# Designing a minibinder against UPF0179 protein D6733_04365

The target is the archaeal UPF0179 protein D6733_04365.

Target sequence: MVFMIALVDSRCAKEGYEFIYLGVSEECGGCGLRLPCHHNLERGRKYAVTEVRDKSHPCPVFGEVTVCEVQEPSVDAAIEAKGAFPGSSVSFRPQSCGEVFCSHAGYCAPEGLREGDRCTVVELKREIECRDGRRLVIAALRRV

Starting minibinder: NRLDEFKSFEDLREFFREQILYHMQRHEVERLLEESRGLMSEEDIQRMFRFLRDNPGDPSQLYAFMRRVHRKLLREAQQ

Predicted complex (target, then binder):
């Protein structure tokens, strides 16, 4: 298993905290503290804290950051209900219809996934009522 | 702040600032809000207020929502 490392605002440095990685701030001094400050992370992907280490450092922006081990979690996403079952493989395709204020919109184009990502369906959660009549289900997707 | 108390753009901005604590996400949301300020009508602000009240979310979902709103506003402005 490959460890991924992030410097996380100490207020958020708790197991299960999720964030979208957007790169490093130069104000936090980069990784002069130790290699690597952010290891094996890809911009635009979602990560969840899996272990909080006993290392904290000053950060000019947040006051304090803590070294955390992170992993890419499952992402809840709307997929077509036809053919969806736990263990199946899907190529992620955003289901957006352009309606920003739909209560399901965050599942149709979730952060952390990109069109074409190969994913395994970890869990089917619930069907959603799409106003366009599409049969969609919210699934926990793990990127391969 | 309670979401049913939001009245203005500044109230909305303070809500996002309070809810998103990861440095880079907060910086990006503030940038998106500023780029959106001149593109939003009063009705747009109230729709966002109602949506956030009715659809509570974690910081990643709030970030995603702001990105969707910003993209929509930019598209409409380019008409």
């Amino acid at each position: 298993m490959v460890f991924m490392i992030a410097l996380v605002d100490s207020r958020c440095a708790k197991e299960g905290y999720e964030f979208i990685y957007l790169g490093v701030s130069e104000e936090c001094g980069g990784c002069g503290l130790r290699l690597p400050c952010h290891h094996n992370l890809e911009r635009g992907r979602k990560y969840a804290v899996t272990e909080v280490r006993d290392k904290s450092h000053p950060c000019p922006v947040f006051g304090e950051v803590t070294v955390c081990e992170v992993q890419e979690p499952s992402v809840d996403a709307a997929i077509e209900a036809k053919g969806a079952f736990p263990g199946s493989s899907v190529s992620f395709r955003p289901q957006s219809c352009g309606e920003v204020f739909c209560s399901h919109a965050g599942y149709c184009a979730p952060e952390g996934l990109r069109e074409g990502d190969r994913c395994t369906v970890v869990e089917l959660k619930r069907e959603i009522e799409c106003r366009d009549g599409r049969r969609l289900v919210i699934a926990a997707l793990r990127r391969v | 702040n309670r979401l049913d108390e939001f009245k203005s753009f500044e109230d909305l901005r303070e809500f996002f600032r309070e809810q998103i604590l990861y440095h880079m996400q907060r910086h990006e949301v503030e940038r998106l809000l500023e780029e959106s300020r001149g593109l939003m009508s009063e009705e747009d602000i109230q729709r966002m207020f109602r949506f956030l009240r009715d659809n509570p979310g974690d910081p990643s979902q709030l970030y995603a929502f702001m990105r969707r709103v910003h993209r929509k506003l930019l598209r409409e402005a380019q008409q």

All structures and outcomes here are computed rather than measured, with each design judged at its predicted interface.

## The target's strand face and Phe101 loop

What do Y22F and Y63K do to the starting design? Predicted affinity is far lower. The binder's loop residue Tyr22 rests against target Phe19, and its helix 4 residue Tyr63 lies across target Ile20, Leu22 and Glu111. After the substitutions, the binder shifts: Phe22 meets target Arg11, Lys63 finds no stable partner, and binder residues 21, 23 and 24 lose contacts. Lysine probably replaces a broad aromatic surface poorly, though either substitution could be responsible.

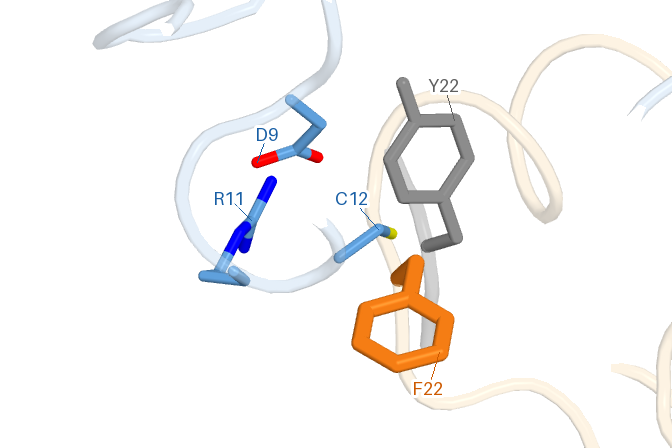
Y22F near target Asp9, Arg11 and Cys12, with the old binder laid onto the new pose; in close-ups the old side chain is gray, the new one orange and target residues blue. Only one of the repeated predictions is pictured each time, with dashes for its possible hydrogen bonds; only those that persist from model to model count as bonds in the text.

How do R47L and F51L fare in binder helix 3? The pair underperforms badly in silico. Arg47 forms a salt bridge with target Glu99 and touches Phe101, while Phe51 covers target Phe101 and Cys102. With both leucines, the binder cannot be placed reliably. Losing a charge pair and an aromatic contact together may weaken its hold on this loop.

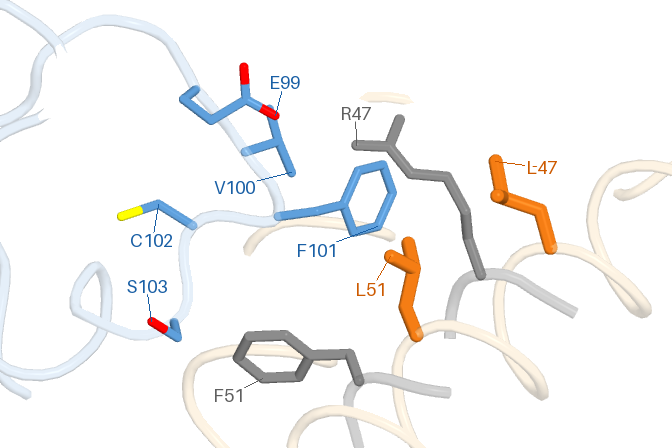
F51L and R47L beside target Glu99, Phe101 and Cys102.

What happens with Y22N alone? Predicted affinity is essentially unchanged, so the starting design remains the running best. The smaller asparagine only grazes target Tyr17, Phe19 and Phe62, while binder Phe51 gains contact with target Ser103. The ring at position 22 appears dispensable.

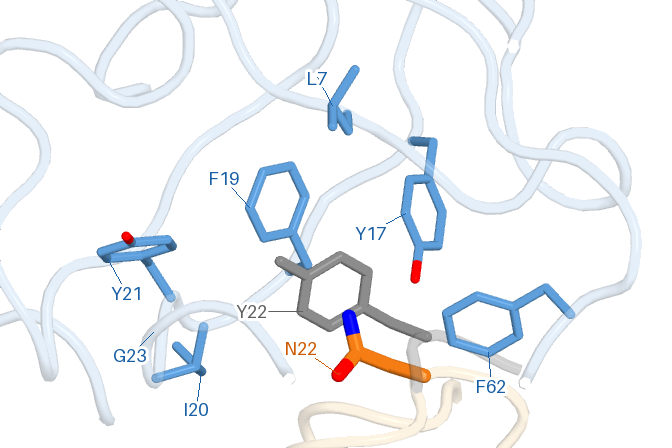
Y22N near target Tyr17, Phe19 and Phe62.

## Helix 4 and its surroundings

What does A64G do in binder helix 4? It is predicted to improve binding and becomes the running best. Ala64 presses against target Glu111, which glycine hardly reaches. Meanwhile, binder Tyr22 gains contact with target Tyr17, and binder Met24 with target Val24. Glycine usually costs helix stability, but removing the methyl group may let this binder settle more snugly.

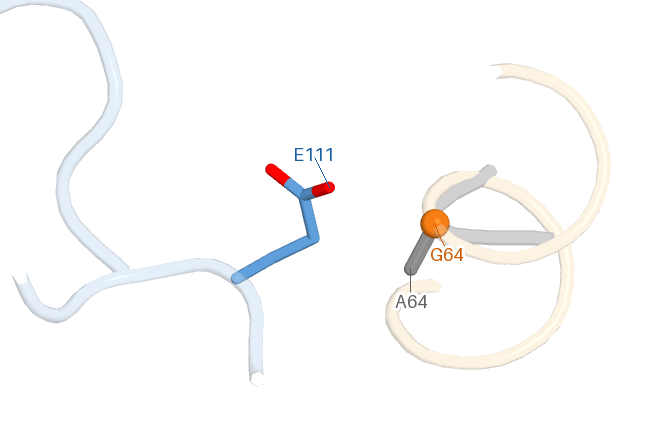
A64G next to target Glu111.

How does the new design respond to R47V and F65Y? Predicted affinity is lower. Val47 still touches target Phe101 but cannot form the salt bridge to Glu99. In helix 4, Phe65 contacts target Val100 and Phe101, whereas Tyr65 keeps only Phe101. Binder Tyr22 also loses target Tyr17. A β-branched valine within a helix, or a hydroxyl beside a hydrophobic patch, could explain the decline.

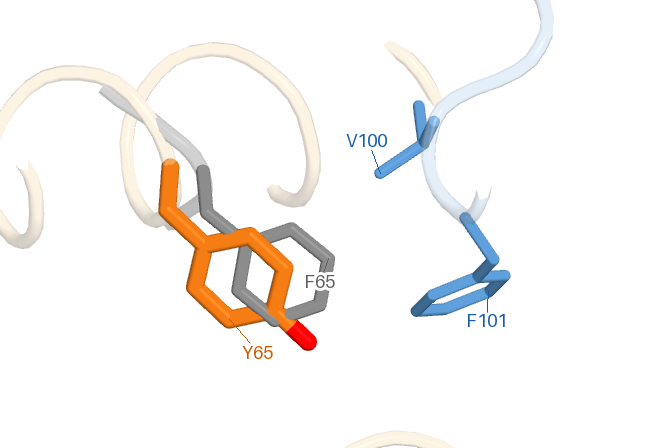
F65Y beside target Val100 and Phe101.

What follows from R68P? It is predicted to impair binding severely. Binder Arg68 lays its long side chain against target Val100 and Ala105, but the proline variant has no dependable placement. Proline lacks both that reach and a backbone NH, so it may distort helix 4.

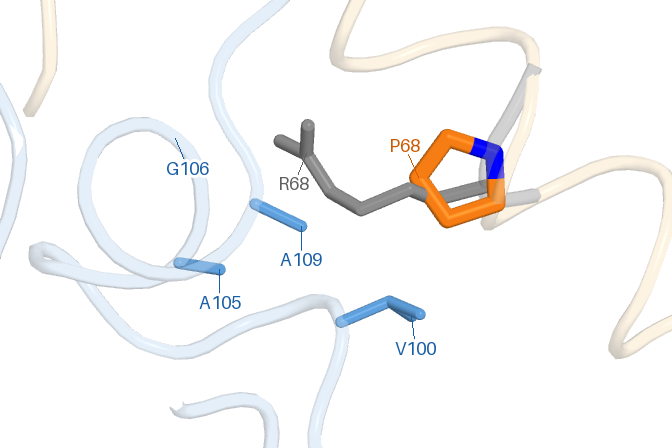
R68P near target Val100 and Ala105.

What about R68H together with K72I? This variant falls far behind the running best in silico. Binder Arg68 and Lys72 both lie against target Val100, and their replacement leaves the binding arrangement uncertain. Long, flexible side chains may fit here better than a short ring or a branched chain, although the two effects cannot be separated.

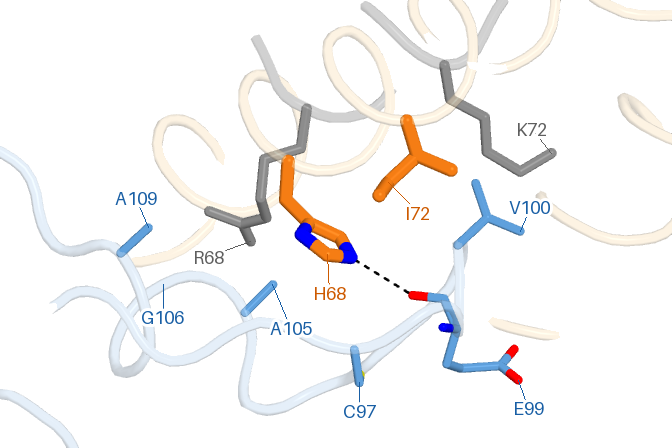
R68H and K72I near target Glu99, Val100 and Ala105.

How do P59T and K72R compare with the running best? They perform about equally in silico and are not carried forward. Pro59, early in helix 4, just brushes target Tyr17, while Thr59 hydrogen-bonds to the backbone of target Glu18. Arg72 keeps lysine's contact with target Val100, as suits another long, basic residue. The added hydrogen bond brings no evident net gain.

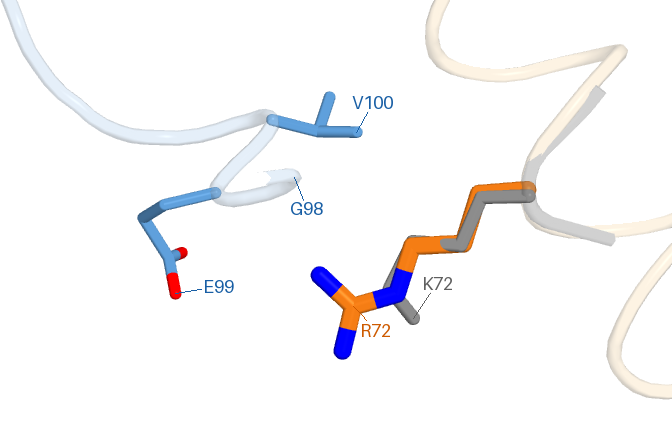
K72R beside target Gly98, Glu99 and Val100.

What is the effect of G64K? Predicted affinity drops sharply. Binder Gly64 sits at the edge of contact with target Glu111, and with lysine there the model finds no convincing fit. Despite the opposite charges, there is probably too little room, which agrees with glycine outperforming alanine.

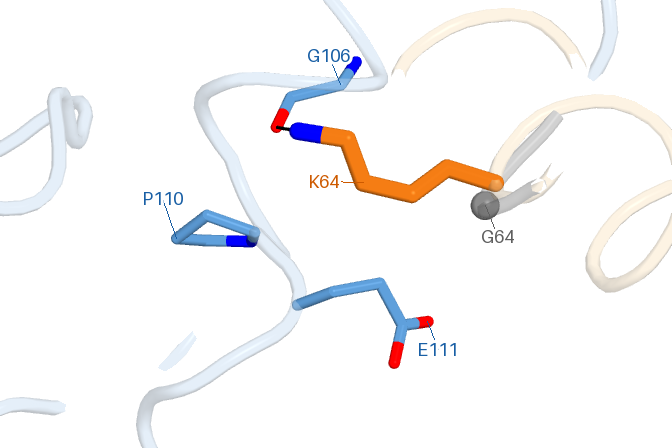
G64K near target Gly106, Pro110 and Glu111.

Where do R67H and K72V leave the design? It underperforms the running best in silico. Binder Arg67 lies against target Glu111 and forms a salt bridge with it, whereas the shorter, mostly neutral His67 offers only a hydrogen bond. Val72 still reaches target Val100, but binder Arg68 no longer does, and binder Met24 loses target Leu22. The missing salt bridge is a plausible contributor.

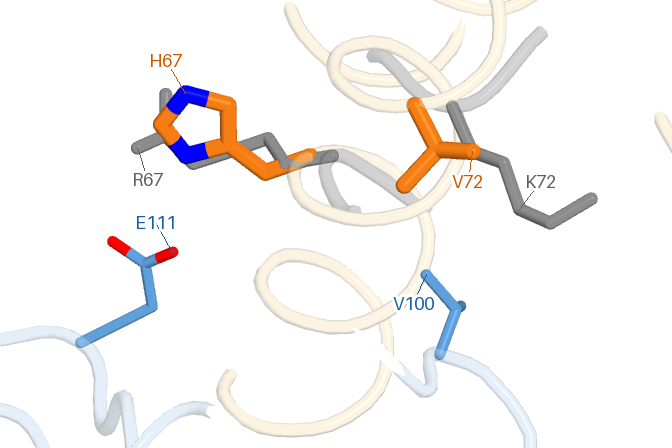
R67H and K72V with target Glu111 and Val100.

## Around the target's Ile20 strand

What results from Y22W and Y63R? Together they are predicted to impair binding greatly. Binder Tyr22 contacts target Tyr17 and Phe19, with a backbone hydrogen bond to Tyr17, while Trp22 merely skims target Cys12. Arg63 keeps target Leu22 and forms a salt bridge with Glu111, but gives up Ile20, and binder Arg67 loses its packing against Glu111. The arginines may compete, or tryptophan may be too bulky. As in the round with Y63K, position 22 changes too, so neither site can be blamed alone.

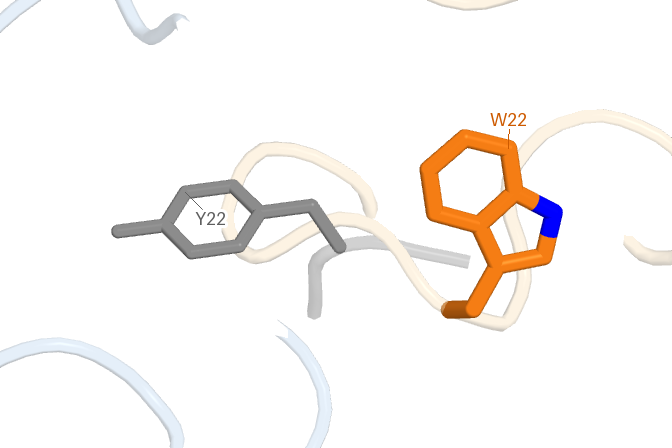
Y22W, with the old binder laid onto the new pose and no target residue close enough to draw.

How do H23I and Q25F fare in binder helix 2? Predicted affinity falls. Ile23 preserves histidine's contact with target Phe62. Gln25 touches target Phe19 and Ile20 and hydrogen-bonds to the Ile20 backbone, while Phe25 touches Ile20 and Leu22 without that bond. Binder Tyr63 also loses target Ile20, and binder Met24 loses target Val24. The exposed strand backbone may prefer a polar partner.

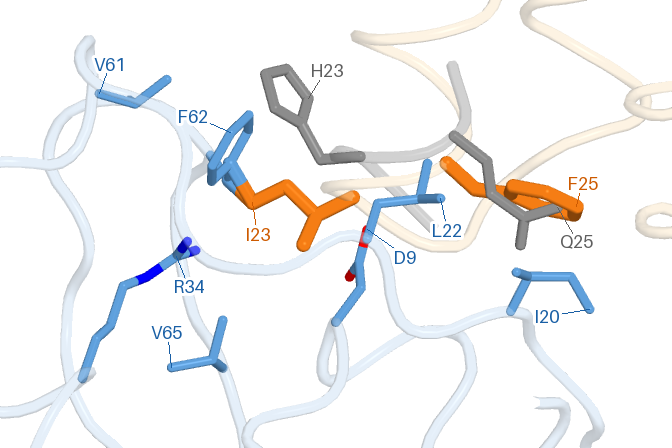
Q25F and H23I near target Ile20, Leu22 and Phe62.

What does combining Y22N with S60I do? The pair outperforms the running best in silico and takes its place. In helix 4, Ser60 touches only target Ile20, but Ile60 spreads across Glu18, Phe19, Ile20, Lys46 and Glu111. Asn22 gives up the ring's packing while still hydrogen-bonding to target Tyr17. Binder Met24 loses target Val24, and binder Asp58 is no longer close to the like-charged target Glu18. Since Y22N was neutral earlier, better filling by isoleucine is a likely explanation, but S60I is never tested alone.

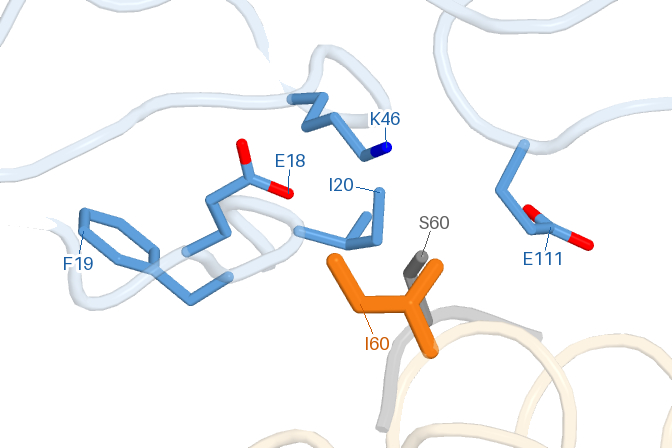
S60I among target Glu18, Phe19, Ile20, Lys46 and Glu111.

## Helices 3 and 4 across the interface

What happens when R47E reverses a charge in helix 3? Predicted affinity stays about level, and arginine is retained. In this running best, binder Arg47 touches target Phe101 without bridging to Glu99, and glutamate makes the same contact. The side chain's hydrocarbon portion seems to matter more here than its charge.

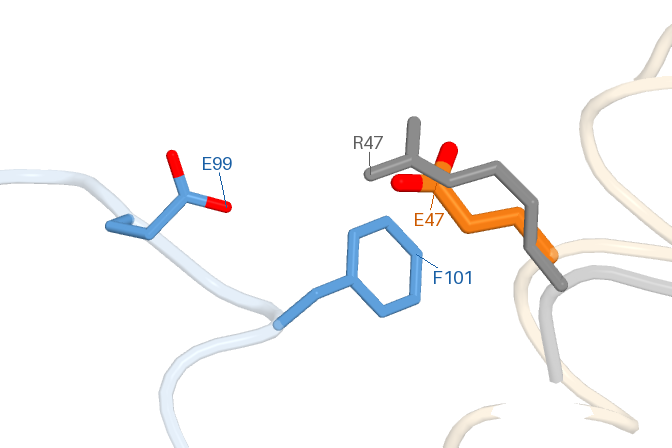
R47E near target Glu99 and Phe101.

How does I60L compare? It makes little difference in silico, so isoleucine stays. Leucine keeps target Glu18, Phe19, Ile20 and Lys46 but misses Glu111, and binder Gln25 loses its packing against target Ile20. Either aliphatic shape appears to fill the site adequately.

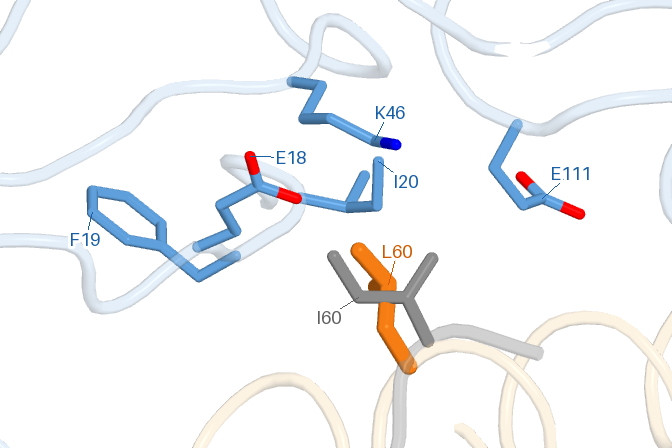
I60L among target Glu18, Phe19, Ile20, Lys46 and Glu111.

What comes of F65L? Predicted binding is much the same, and the substitution is not adopted. Binder Phe65 contacts target Phe101, whereas leucine only grazes Val100. Binder Val69 now reaches target Phe101, and binder Leu21 meets target Cys12, which may compensate for the lost ring.

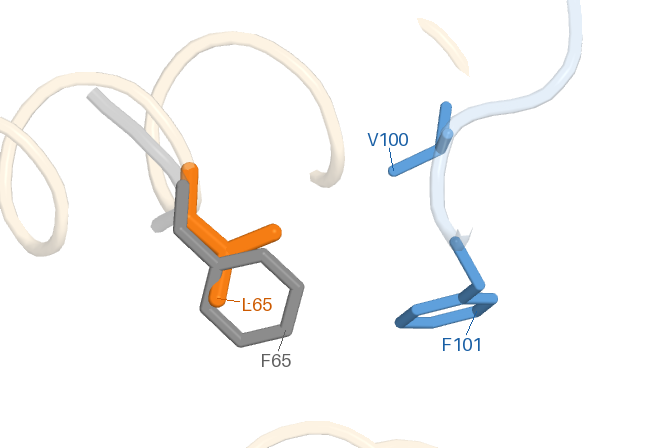
F65L beside target Val100 and Phe101.

## What the target wants from a binder

The best design overall carries Y22N, S60I and A64G. It far outperforms the start in silico, and its interface is predicted with confidence.

Final sequence: NRLDEFKSFEDLREFFREQILNHMQRHEVERLLEESRGLMSEEDIQRMFRFLRDNPGDPIQLYGFMRRVHRKLLREAQQ

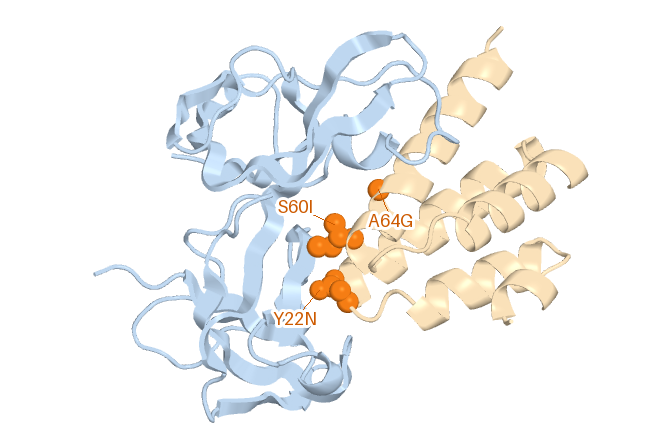
The whole final complex, with the target pale blue, the binder pale orange and side chains that differ from the start as orange spheres.

On the target's strand face around Ile20, the predictions favor isoleucine or leucine at binder position 60, with Tyr63 alongside and Gln25 hydrogen-bonding to the backbone. Binder His23 and Met24 extend this patch to target Phe62 and Leu22, and asparagine suffices at position 22. Near target Glu111, they favor glycine at binder position 64 and the salt bridge from Arg67.

At the target's Val100 and Phe101 loop, the favored designs keep binder Met48, Phe51 and Arg68, with lysine or arginine at 72. Position 47 accepts arginine or glutamate, and position 65 accepts phenylalanine or leucine. Support for keeping Gln25, Phe51, Tyr63 and Arg67 comes from paired substitutions, so their individual importance is uncertain.

The predictions argue most clearly against lysine at 64 and proline at 68. More tentatively, they discourage basic residues at 63 and trading the polar contacts of Gln25 or Arg67 for rings.